Side-chain choices in a minibinder against a Chloroflexota cupin

The starting design is a helical minibinder of 91 residues that rests against a patch of strands and loops on a cupin from Chloroflexota.

Target: MYFFDESELTEINRAEGVVLKTLWGEKIMMSLVELSAGAIVPEHVHENEQAGLVLEGEFEFIIGNESKLISKGEYYMIPGNIPHKVITGTKPARALDIFSPPREDYKR

Starting binder: DLAQVIALYQRVQGTKLRLAEYQQQLVEARKRVKKSKAQAGKKGKKGQQQAKEDEADKADLEFQVQSIELQIPNTQRLLAAAIKEYIAENQ

Structure prediction before any mutation:
């Protein structure tokens, strides 16, 4: 199967107000991230390289020692092993994340 | 905006209740990890697999608790700002 509806993705309730919908191949994972207003993804680190694009809304993204209020249409690229954190304001947000290699913990 | 103030207040109260629930689950998860690690050497490979699963469950709950602990003060800050704005607009 080469074509997927959002409803066919693996849904993960990562934390309060943080929902992931994932699909993966051998080398690449796509993760649709849905952030409720006020949601926080605590500082964390992983060896997987991560790219992304904000699809809707905005959130504060702290990556290493830099931070930005990133909004719809803006991109980010996070090398492996760089700590990062997300703080969502009063409105919900959505982003597409891409991981290489796929995150094993996001397959379930 | 009064509707926004009410919504933020309700979110703070609900998030505090959710935090208490997750904290209780984390206490239980910690007990499971301690027990399964203590028994892992006695039960061989199945015991080691159980200990890994319990550790992963604990880590997931730690992440949940960490997130909620940060969400509460953040939401309280947003509520305080919304209250100030509402008062200023209605004087």
């Amino acid at each position: 199967m080469y074509f997927f509806d959002e409803s066919e993705l693996t849904e993960i309730n990562r934390a309060e107000g943080v929902v992931l919908k994932t699909l993966w191949g051998e080398k690449i994972m796509m993760s649709l991230v849905e952030l409720s207003a006020g949601a926080i993804v605590p500082e964390h680190v992983h060896e997987n390289e991560q790219a992304g694009l904000v699809l809707e809304g905005e959130f504060e993204f702290i990556i290493g020692n830099e931070s930005k209020l990133i909004s719809k249409g803006e991109y980010y690229m996070i090398p492996g092993n760089i700590p990062h954190k997300v703080i969502t304001g009063t409105k919900p947000a959505r982003a597409l994340d891409i991981f290489s290699p796929p995150r094993e913990d996001y397959k379930r | 905006d009064l509707a926004q103030v009410i919504a933020l207040y309700q979110r703070v109260q609900g998030t505090k209740l959710r935090l208490a629930e997750y904290q209780q689950q984390l206490v239980e998860a910690r007990k499971r990890v301690k027990k399964s690690k203590a028994q892992a050497g006695k039960k061989g490979k199945k015991g080691q697999q159980q200990a890994k699963e319990d550790e992963a469950d604990k880590a997931d709950l730690e992440f949940q608790v960490q997130s909620i602990e940060l969400q509460i003060p953040n939401t309280q800050r947003l509520l305080a700002a919304a209250i100030k704005e509402y008062i200023a607009e209605n004087q």

The binder's second helix makes most of the contact. Its F63 lies against target R14, A15, P42 and H44, and later turns run past target I40 to G89 and T90. From the first helix, binder R11 reaches target A37 and binder R18 forms a salt bridge with target E16. All structures and outcomes here are model predictions, untested by experiment. Each candidate is compared with the baseline, meaning the best design so far.

The first candidate changes S to Y at position 67 on the second helix, where serine hydrogen-bonds to the backbone of target I40 and touches P42. Computed binding goes down sharply. No reliable bound arrangement emerges, probably because a tyrosine ring cannot fit where the helix runs so close to the target.

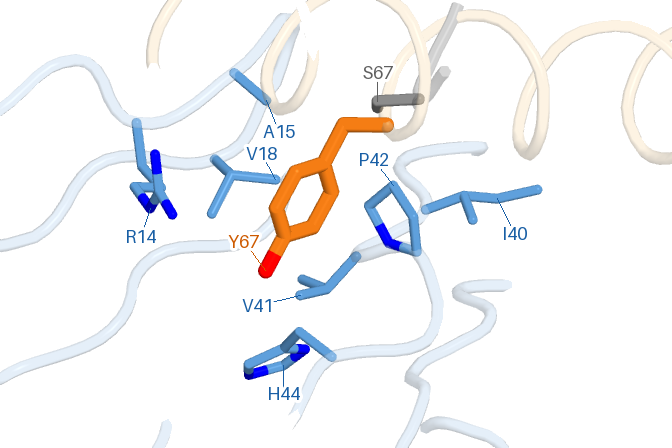
S to Y at position 67, overlaid on the baseline pose near target I40 and P42, with the old side chain gray, the new one orange and target residues blue. Dashes in these pictures mark polar contacts in a single prediction; the text follows the consensus of the predictions, so the two can differ.

Next is Q to A at position 71, one turn along. This glutamine hydrogen-bonds to the backbone of target E16 and lies against E16, G38, A39 and I40. The candidate scores far below the baseline. It cannot be placed with confidence, which suggests that, with these neighbors around it, the glutamine helps seat the helix.

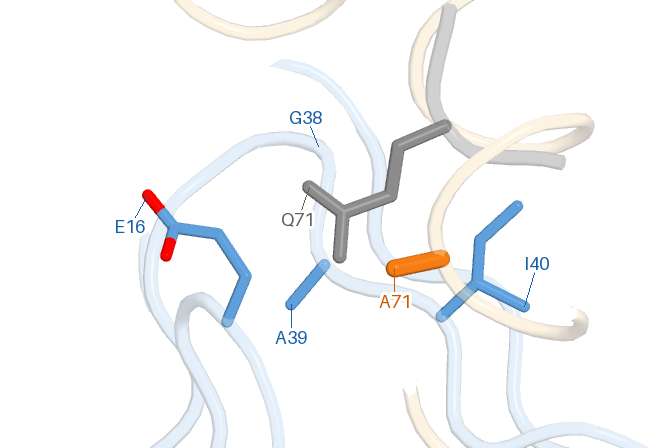
Q to A at position 71, overlaid on the baseline pose beside target E16, G38, A39 and I40.

I to A at position 68 shortens a second-helix side chain that touches target E16. Computed binding goes up, and this becomes the baseline. The alanine makes no lasting contact, while binder Q64 moves its hydrogen bond from the backbone of target E16 to that of N13. A bulky hydrocarbon may have been an awkward neighbor for the charged glutamate.

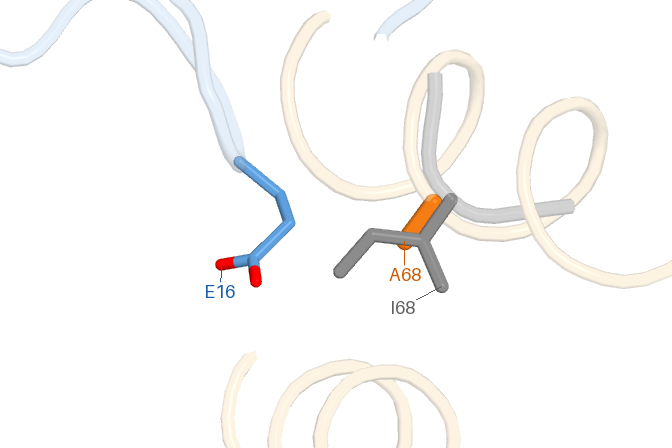
I to A at position 68, beside target E16.

On the first helix, R to W at position 11 replaces an arginine that rests on target A37 and hydrogen-bonds to its backbone. The result is far inferior by the score. Tryptophan lies against target G17 and S36 instead, and binder Y22 and Q64 gain hydrogen bonds to target E16. These apparently cannot replace the arginine's hold on A37.

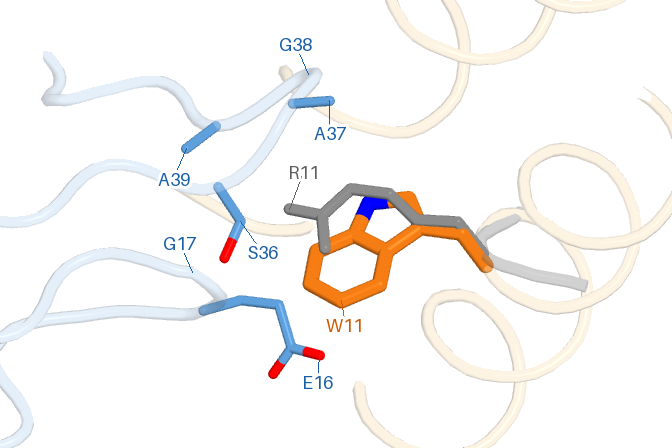
R to W at position 11, near target G17, S36 and A37.

Q to A at position 71 is now tried with binder A68 in place, again removing the glutamine's contacts with target E16 and G38 through I40. It scores far above the baseline and is carried forward. The alanine touches target I40, and binder T75 gains a hydrogen bond to the backbone of target G38. Perhaps the helix can settle closer only when both 68 and 71 are small. The same mutation has opposite effects depending on a single neighbor.

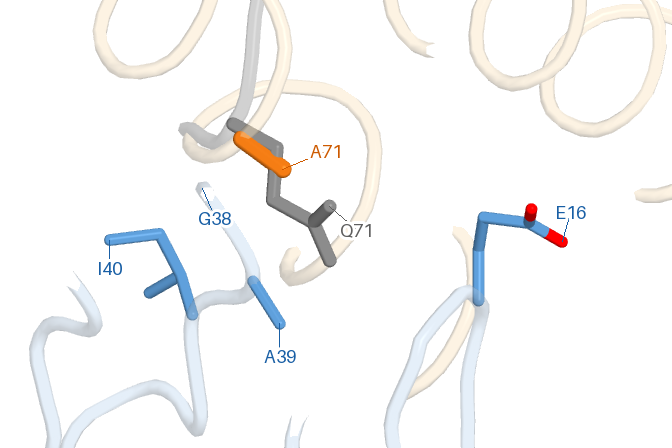
Q to A at position 71, with target E16, G38, A39 and I40.

Q to L at position 4 alters a first-helix residue that only grazes target T90. Computed binding is essentially unchanged, so the baseline stays. Leucine makes the same glancing contact, probably too peripheral to matter.

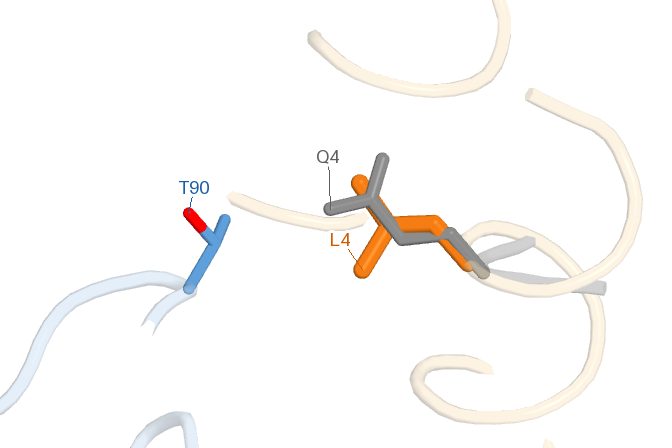
Q to L at position 4, near target T90.

N to G at position 74 removes a second-helix side chain that, in the current baseline, touches target I40 and hydrogen-bonds to the backbones of G38 and T88. Computed binding goes down steeply. Glycine holds no contact, and binder A71, T75 and L78 lose theirs with target I40, G38 and G89, respectively. The amide seems to fasten this end of the interface, and glycine may also loosen the helix.

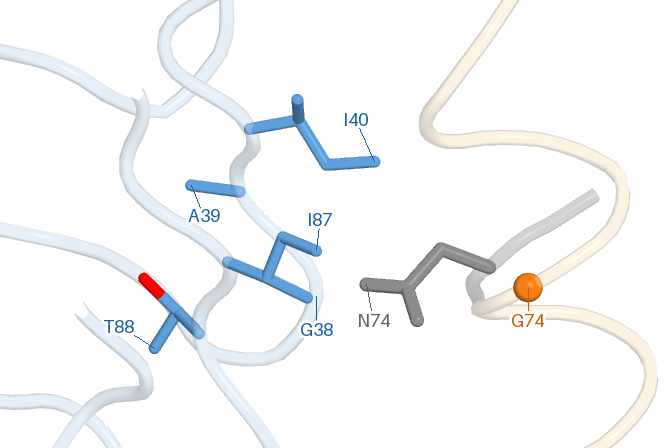
N to G at position 74, among target G38, I40 and T88.

Two second-helix mutations come together: F to Q at position 63 and Q to W at position 64. The phenylalanine now touches target R14, A15, V41, P42 and H44, while the glutamine touches A15 and hydrogen-bonds to the N13 and R14 backbones. The pair scores far below the baseline. Binder Q63 makes only a hydrogen bond to target R14, binder W64 contacts target N13 and A15, and several surrounding contacts rearrange. Losing the phenyl ring is a plausible cause, but the two effects cannot be separated.

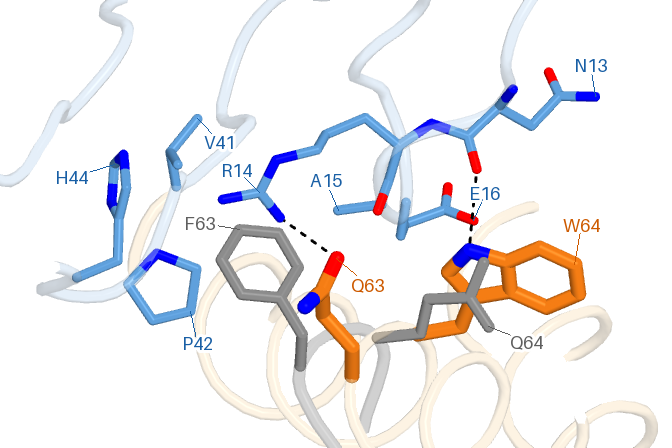
F to Q at position 63 and Q to W at position 64, with target N13, R14, A15, P42 and H44.

T to V at position 15 swaps a hydroxyl for a methyl where the first helix touches target E16. The candidate scores level with the baseline and is not kept. Valine preserves the contact. Binder Y22, S67 and A68 gain contacts with target E16 while binder D60 and Q64 lose theirs with target R14, so the shifts may cancel.

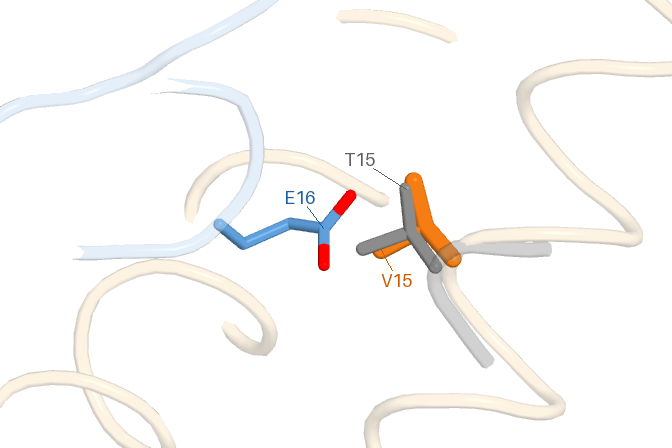
T to V at position 15, beside target E16.

Another candidate combines L to R at position 8, where the first helix brushes target A37, with F to Q at position 63, whose ring sits among target R14, A15, V41, P42 and H44. It is far inferior by the score. The model finds no dependable placement, so there are no new contacts to interpret. Suspicion again falls on losing the ring, although the new arginine could contribute.

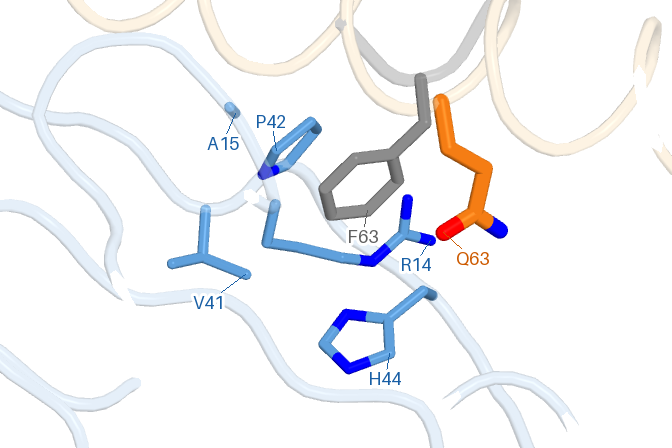
F to Q at position 63, overlaid on the baseline pose near target R14, A15, V41, P42 and H44.

T to A at position 15 trims the threonine that rests on target E16. Computed binding holds about steady, and the baseline is retained. Even alanine reaches E16, with some contacts traded elsewhere. Taken with the valine result, this suggests that neither the hydroxyl nor the branching is needed.

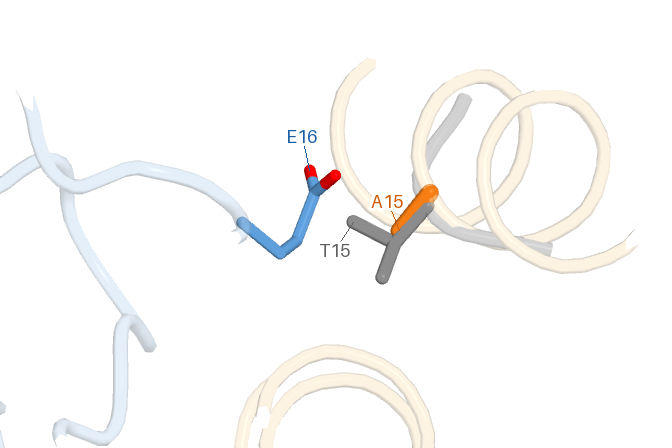
T to A at position 15, beside target E16.

F to Y at position 63 is paired with Q to N at position 66. The phenylalanine fills the patch around target V41 and H44, and the glutamine, a turn along, leans on target P42. This candidate scores below the baseline. Asparagine still touches P42, while tyrosine keeps target R14, A15 and P42 but loses V41 and H44. The added hydroxyl may displace the ring, though the shorter side chain at 66 could also matter.

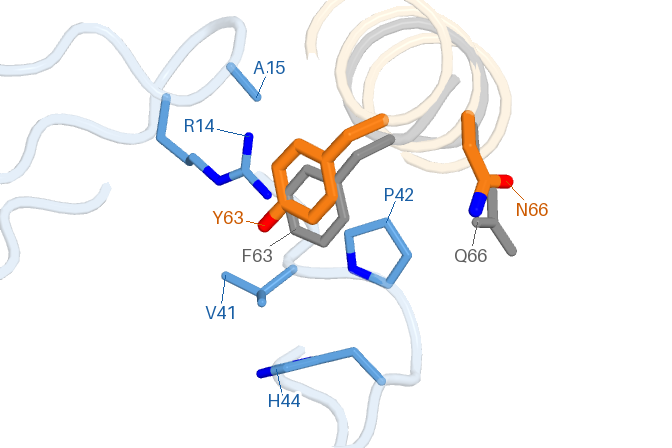
F to Y at position 63 and Q to N at position 66, with target R14, A15, V41, P42 and H44.

V to I at position 5, a first-helix site without regular target contact, comes with Q to L at position 66, which meets target P42. The score shows no real difference, and neither mutation is kept. Isoleucine stays out of the interface and leucine still rests on P42, suggesting that this contact does not need an amide.

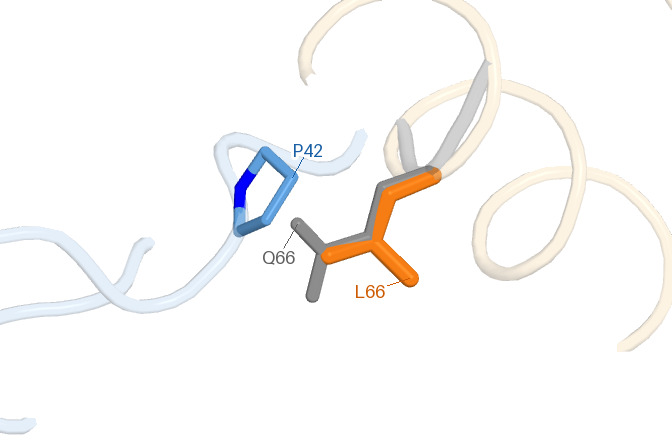
Q to L at position 66, against target P42.

F to M at position 63, on its own, replaces the ring that spans target R14, A15, V41, P42 and H44. Computed binding goes down. Methionine, like tyrosine, misses V41 and H44, and binder D60 and Q64 lose their bonds to target R14. Hydrophobicity alone seems insufficient, and the flat, rigid shape of phenylalanine probably counts too.

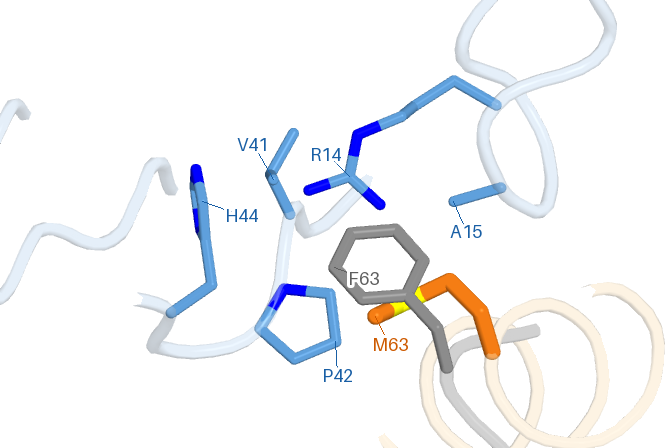
F to M at position 63, among target R14, A15, V41, P42 and H44.

Q to G at position 66 removes the side chain lying on target P42. The candidate is inferior by the score. Glycine hardly reaches the proline, and binder F63 loses target H44. A side chain here likely covers the proline and steadies the helix that carries the ring.

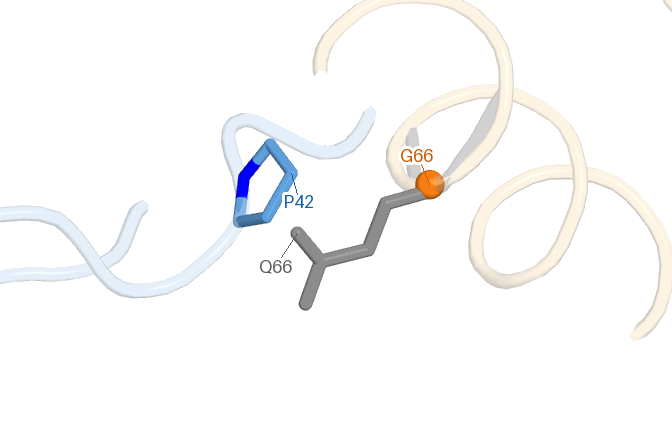
Q to G at position 66, next to target P42.

R to M at position 11 exchanges the arginine that touches target A37 and bonds to its backbone. It scores below the baseline. Methionine keeps the touch without the hydrogen bond, and binder A71 and T75 lose contact with target I40 and G38. Both replacements at 11 lose the A37 bond, which points to a need for a long hydrogen-bond donor.

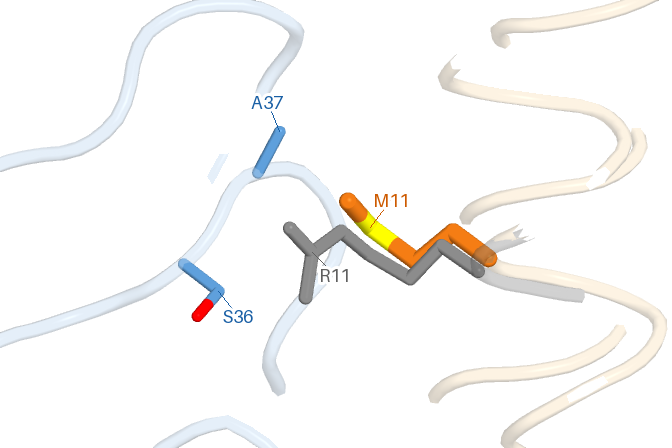
R to M at position 11, near target S36 and A37.

Q to L at position 64 is combined with Q to L at position 66. The first glutamine touches target A15 and hydrogen-bonds to the N13 and R14 backbones, and the second touches target P42. Computed binding goes up, and both mutations enter the baseline. The leucines lie on A15 and P42, and binder T15 and Y22 gain hydrogen bonds to target E16. Binder D60 loses its salt bridge to target R14, and binder S67 and A71 let go of target I40. Leucine plausibly suits these nonpolar partners while also favoring a helix. The earlier neutral result with L66 hints that position 64 matters more, but L64 is never tried alone.

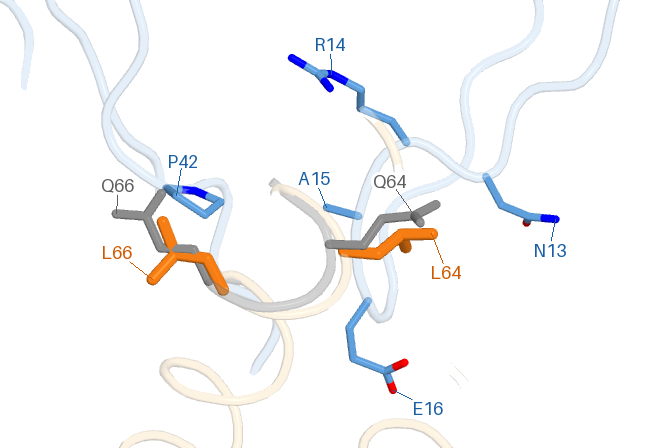
Q to L at positions 64 and 66, with target N13, R14, A15, E16 and P42.

That candidate is the best overall. It carries L64, L66, A68 and A71, scores far above the starting design, and has a confidently predicted interface.

Final binder: DLAQVIALYQRVQGTKLRLAEYQQQLVEARKRVKKSKAQAGKKGKKGQQQAKEDEADKADLEFLVLSAELAIPNTQRLLAAAIKEYIAENQ

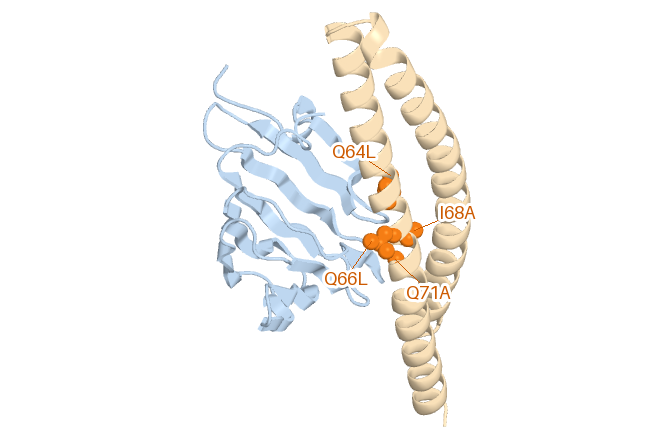
The final complex, with the target pale blue, the binder pale orange and side chains that differ from the start as orange spheres.

Against this target, the predictions favor a nonpolar helix face held by hydrogen bonds to exposed backbone. Binder F63 fits among target R14, A15, V41, P42 and H44, with leucines at 64 and 66 covering target A15 and P42. Binder N74 bonds to the backbones of target G38 and T88, and binder R11 to that of target A37. Binder L70 and L78 extend the nonpolar face and binder R18 and Y22 engage target E16, although none of these four is varied. Binder positions 4, 5 and 15 tolerate the changes tried.

The predictions also favor small side chains in the middle of the binder's second helix: serine at 67, alanine at 68, and alanine at 71 once 68 is trimmed. They argue against a bulky ring at 67, glycine at 66 or 74, and giving up either the arginine at 11 or the phenylalanine at 63.